Interviewer: What is the target?

Designer: An F5/8 type C domain-containing protein from Actinomycetes, possibly just one domain of it.

Interviewer: Its sequence is: MRAALWNYVNTPYLFTWDGFQVAEIEPWQEEGETWRRLRVQFPDYVDTHSRVQTFYFGAEDVLLRRQDYDVDIRGGVPRAHYTMDHVSVDGFSFPTRRRVVARNPDDTTEAEPVFVSLDVTSISLS

The starting minibinder is: MTPYQAIREAIRELRSMGFDVRIVDDTLEGNTYFVIVDATMPSGRVIRMDMVITAPPSLEDIDDVYDEL

Where do they meet?

Designer: The binder's third strand pairs with the target's strand from S117 to S126, while its second helix forms salt bridges with target R74 and R79. All structures and binding outcomes here are computed predictions, not measurements.

Interviewer: Each mutant modifies the incumbent, the best binder so far. Take M1L, R12H and R45H. Binder M1 touches target H49, R12 has no steady partner, and R45 forms a salt bridge with target D90. Any penalty?

Designer: None predicted, and no bonus, so the start stays. L1 loses its contact and H45 keeps only target L125. Binder S43 now hydrogen-bonds to D90, perhaps compensating.

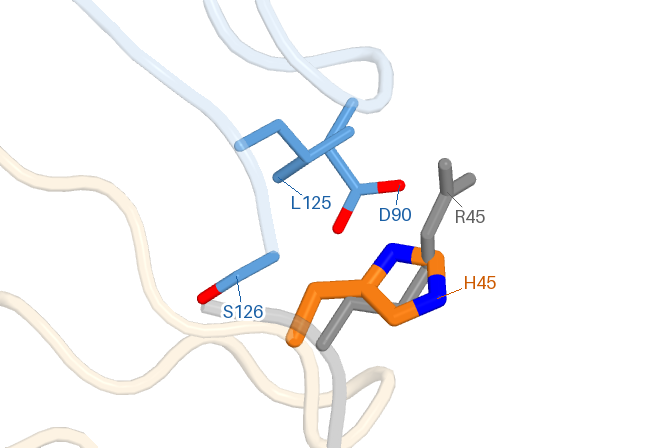
R45H by target D90, L125 and S126, with the old side chain gray, the new orange and the target blue. These views use one predicted model apiece and draw its polar contacts as dashes; the text counts only contacts that most of the models share.

Interviewer: Do R12M, R45Y, I53V and D67K improve affinity? In strand 3, I53 rests on target L118; in helix 2, D67 rests on target R74.

Designer: No, predicted affinity is poorer. The binder shifts, Y45 only grazes target D90, and K67 loses contact. Lysine may be repelled by R74.

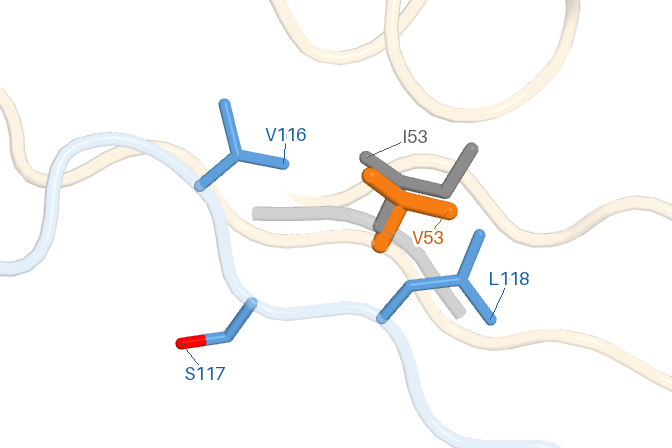
I53V by target V116, S117 and L118.

Interviewer: E9S, D50E and S58D: E9 grazes target T48, D50 pairs with target T121 and S122, and S58 is free. True or false: binding weakens?

Designer: False; it is predicted to bind just as well. Despite a shifted pose, E50 keeps the pairing, probably because those bonds use its backbone.

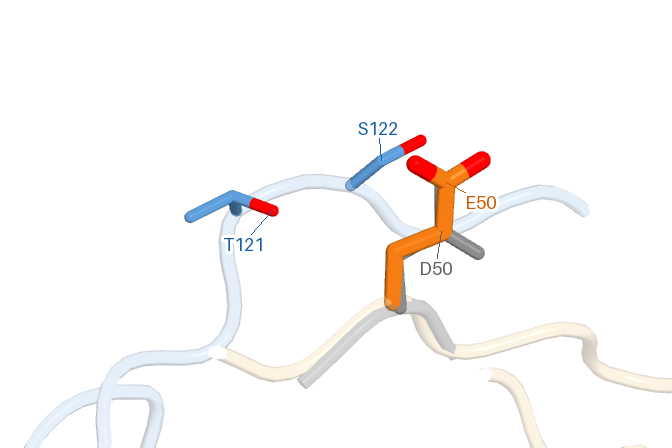
D50E by target T121 and S122.

Interviewer: A6F, S16I, G18P and P56E: A6 and G18 lack partners, S16 grazes target Y13, and loop residue P56 lies on target V114 and F115. Tighter, looser or the same?

Designer: Tighter in the model, making this the incumbent. Binder F6 reaches target V62, I16 meets target Y13, and E56 bonds to the backbone of target F115. Unlike proline, glutamate has a backbone NH to donate, which may extend the pairing, though the mutations share the credit.

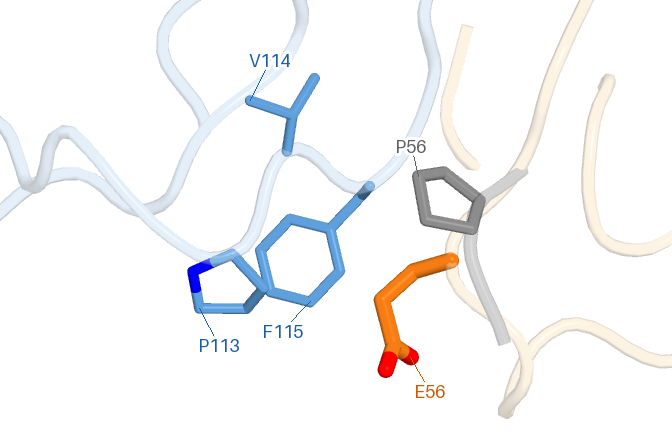
P56E by target P113, V114 and F115.

Interviewer: Now V52H, T54Y, E56A and L69H. The first three positions pair with the target's backbone, and terminal L69 nestles against target H81, V116 and L118. Favourable?

Designer: No, predicted unfavourable. The pairing survives, but H69 loses all steady contact and A56 stops packing against target F115. Histidine may be too polar to replace that leucine.

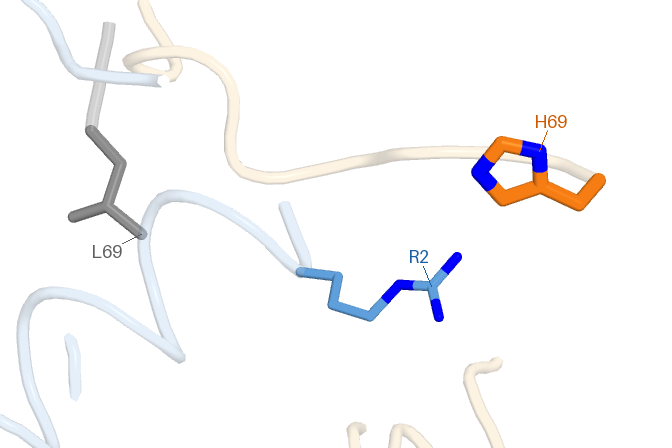
L69H near target R2, with the old binder laid onto the new pose.

Interviewer: V21A, A55T, Y66H and L69Y also alter the terminal leucine. V21 touches target W6 and V9, A55 grazes target F115, and Y66 covers target M1, R2 and L5. Where does this mutant stand?

Designer: Behind the incumbent, by prediction. A21 loses W6, H66 barely reaches its partners, and Y69 loses target H81 and L118. Thinner hydrophobic packing is a likely cause.

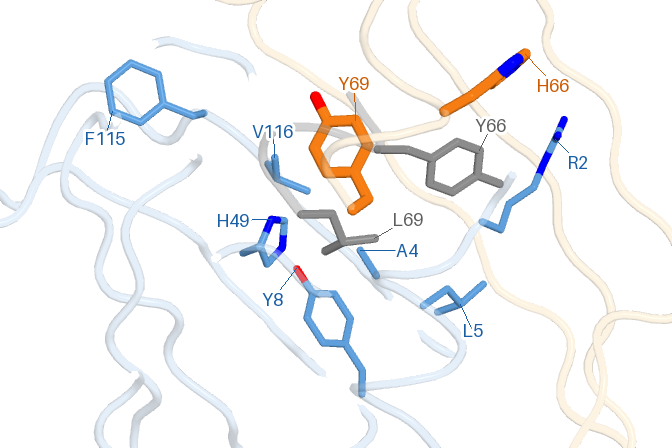
L69Y and Y66H by target R2, L5, Y8 and V116.

Interviewer: Any penalty from T2W, F6Y, M49Y and I53F? T2 is free, F6 touches target V62, M49 touches target V120 and I123, and I53 meets target L118.

Designer: Yes, a predicted penalty, although W2 gains target E24 and L38. Y49 trades target V120 for F94, which binder I47 loses. Rings may crowd the strand, but the contacts don't settle it.

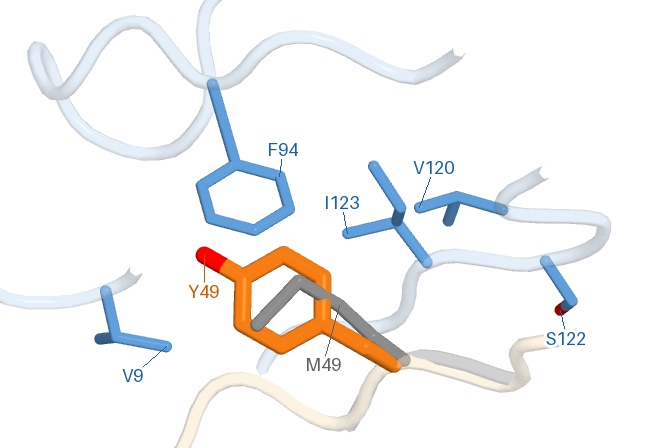
M49Y by target F94, V120 and I123.

Interviewer: Do A10I, D26E and T54N improve affinity? A10 has no partner, D26 forms a salt bridge with target R2, and T54 pairs with target S117.

Designer: Yes, predicted affinity improves, and this becomes the incumbent. E26 and N54 keep those bonds. From helix 1, I10 reaches target P12, F57 and V62, plausibly filling a hydrophobic space alanine leaves open, though it isn't tested alone.

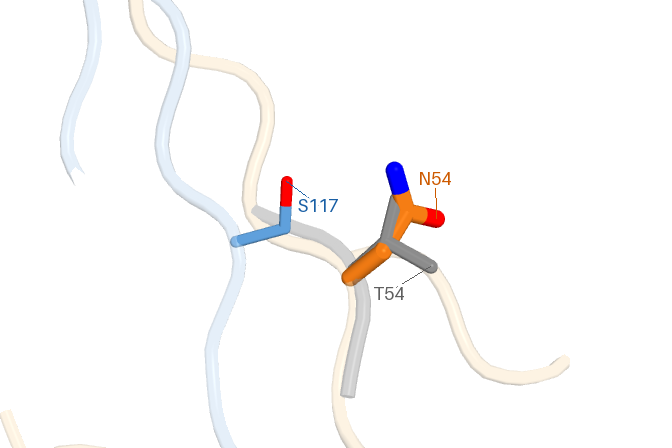
T54N by target S117.

Interviewer: P3A, Y4R, M17E and D61N: P3 touches target V22 and A23, Y4 bonds to the backbone of target F20 and V22, M17 touches target F92, and D61 is free. True or false: binding weakens?

Designer: False; it is predicted to bind better and takes over as incumbent. R4 keeps the F20 bond and rests on V22, while binder Y66 gains a backbone bond with target M1. The contacts change too little to explain the gain.

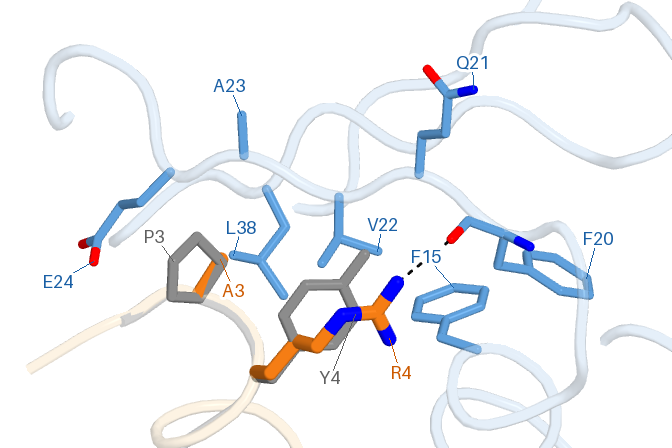
P3A and Y4R by target F20, V22 and A23.

Interviewer: Your verdict on I11A, I53V, A55N and E56K? I11 touches target Y13, I53 target L118, and the other two sit by target F115.

Designer: Far looser, as modelled. K56 keeps its backbone bond, but A11 only grazes Y13, and binder A3 and R4 lose their packing on target V22. Helix 1 may be less well seated.

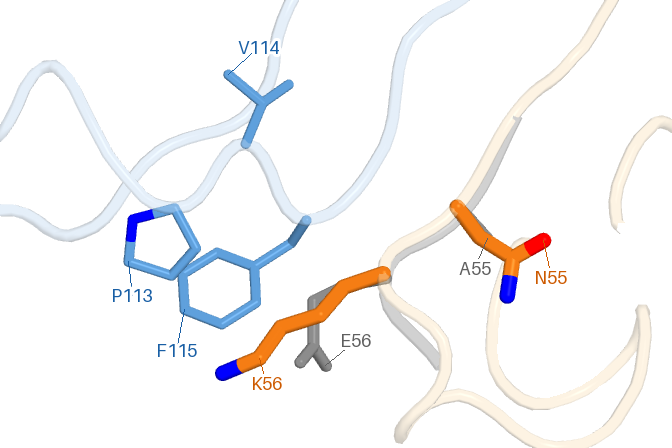
E56K and A55N by target P113, V114 and F115.

Interviewer: Are L14I, E26I, M41F and Y66R favourable? L14 touches target V62 and L63, M41 touches target F92, and both E26 and Y66 engage target R2.

Designer: No, unfavourable in the prediction. F41 adds target F94, but I14 loses V62, and neither I26 nor R66 holds R2. Removing an acid and adding a base probably suits that arginine poorly.

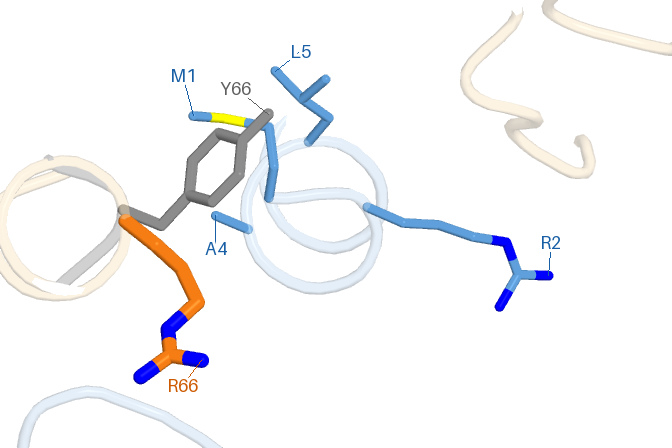
Y66R by target M1, R2 and L5.

Interviewer: Where do F19M, R48N and E68A stand? Loop residue F19 touches target V9, F92 and F94, R48 pairs with target S124, and E68 forms salt bridges with target R74 and R79.

Designer: Level in predicted binding, so the incumbent stays. M19 keeps V9 and F94, and N48 still pairs. A68 retains only a backbone bond to target Y69, suggesting those salt bridges are dispensable here.

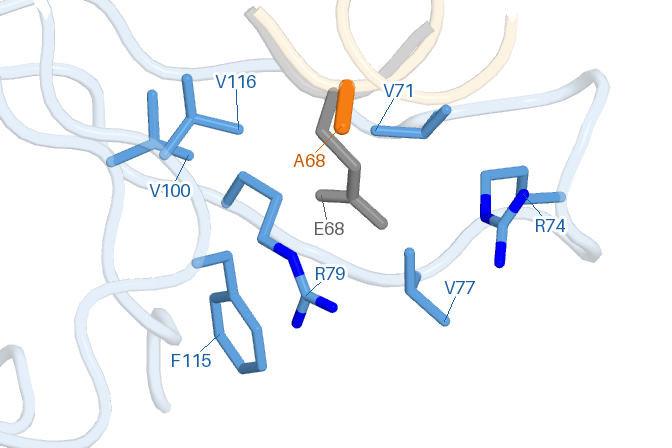
E68A by target R74, V77 and R79.

Interviewer: Any penalty from A3I, E13Y, F19L and Y66L? A3 touches target V22 and A23, E13 target V62, F19 the patch around target F94, and Y66 target M1 and R2.

Designer: Yes, a large predicted penalty. I3 gains contacts, but binder R4 loses its hold, L19 leaves the patch, and L66 loses the backbone bond to M1. Branched leucine may fit where F19 sits less well than flexible methionine.

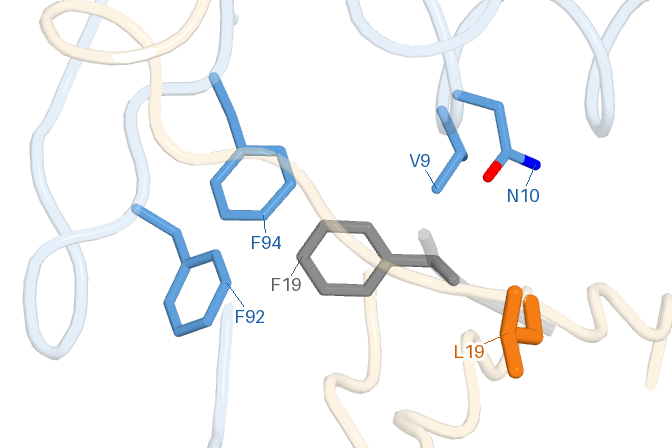
F19L by target V9, N10, F92 and F94.

Interviewer: Do R4K, V46E, E56K and L69F improve affinity? R4 holds target F20 and V22, V46 pairs with target S126, E56 with target F115, and L69 sits among target L5, Y8, H81, V116 and L118.

Designer: No, computed affinity is poorer. K56 and F69 add contacts and E46 still pairs, but K4 only grazes F20. Lysine may not reproduce arginine's hydrogen bonding.

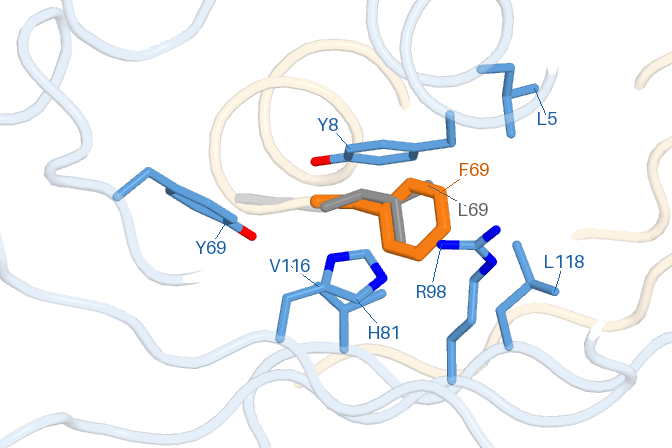
L69F by target L5, Y8, H81, V116 and L118.

Interviewer: P18E, M49I, N54R and E56D: P18 touches target Y13, M49 target V120 and I123, and the others pair with target S117 and F115. True or false: binding weakens?

Designer: False; predicted binding holds, and the incumbent stays. I49 trades target I123 for F94, while the rest keep their partners. An aliphatic side chain seems sufficient at binder position 49.

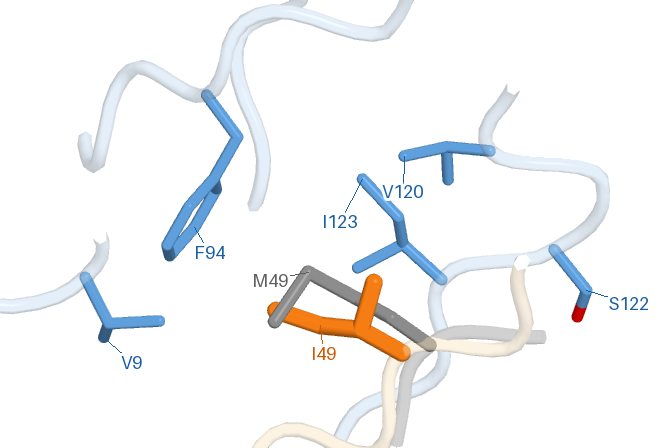
M49I by target F94, V120 and I123.

Interviewer: Tighter, looser or the same with I11T, R45M, I62L and E68W? I11 touches target Y13, R45 bridges to target D90, I62 grazes target R2, and E68 engages target Y69, R74 and R79.

Designer: Looser, by prediction. W68 spreads over target V71, R74, V77 and R79 but loses the Y69 bond that alanine keeps. M45 cannot form a salt bridge, and binder R4 lets go, so the cause may be shared.

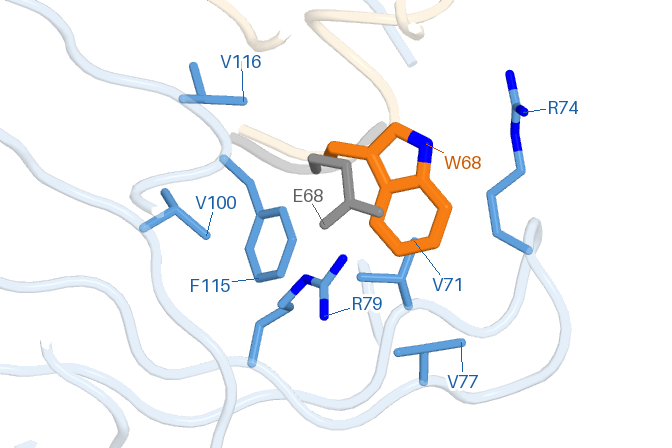
E68W by target V71, R74, V77 and R79.

Interviewer: Are I23A, E56M, L59N and E68L favourable? I23 touches target L5, E56 and L59 lie on target F115, and E68 again engages Y69 and the two arginines.

Designer: No, predicted unfavourable. A23 loses L5, both M56 and N59 lose the packing on F115, and L68 touches only target V116. Uncovering those hydrophobic residues probably costs binding.

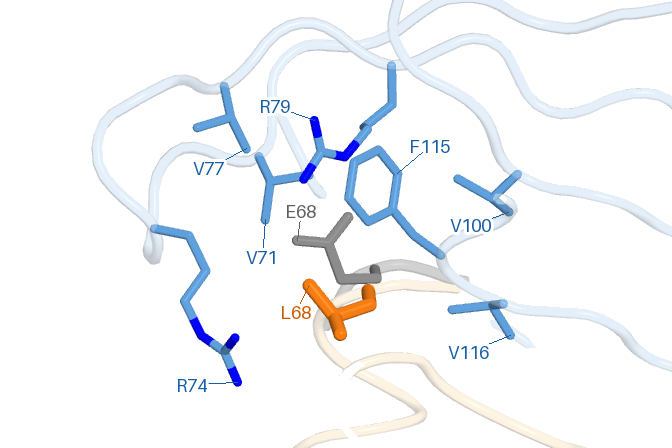
E68L by target R74, R79, F115 and V116.

Interviewer: Which design comes out best?

Designer: The one combining A6F, S16I, G18P and P56E with A10I, D26E and T54N, then P3A, Y4R, M17E and D61N. It is predicted to bind far better than the start, with a confidently modelled interface: MTARQFIREIIRELRIEPFDVRIVDETLEGNTYFVIVDATMPSGRVIRMDMVINAEPSLENIDDVYDEL

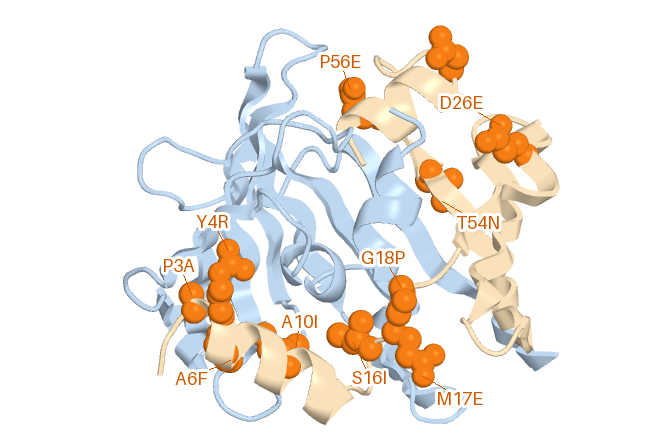
The final complex, target pale blue and binder pale orange, with changed side chains as orange spheres.

Interviewer: What does this target want from a binder?

Designer: The predictions favour backbone pairing with target F115 to S126, where binder positions 48, 50 and 54 tolerate varied side chains. Beside it, they favour aliphatic residues at 49 and 53, and an acid at 56.

They also favour hydrophobic binder residues at 6, 7, 10, 11, 14 and 16, covering the surface around target P12, Y13, F57 and V62. Keep binder R4 against target F20 and V22, phenylalanine or methionine at 19, an acid at 26 and tyrosine at 66 for target R2, and leucine at 69.

Avoid shrinking the hydrophobic anchors, adding bases near target R2 or R74, and putting bulk at binder position 68. These mutations come in groups, so single-position preferences remain inferences, and extra contacts alone don't guarantee better predicted binding.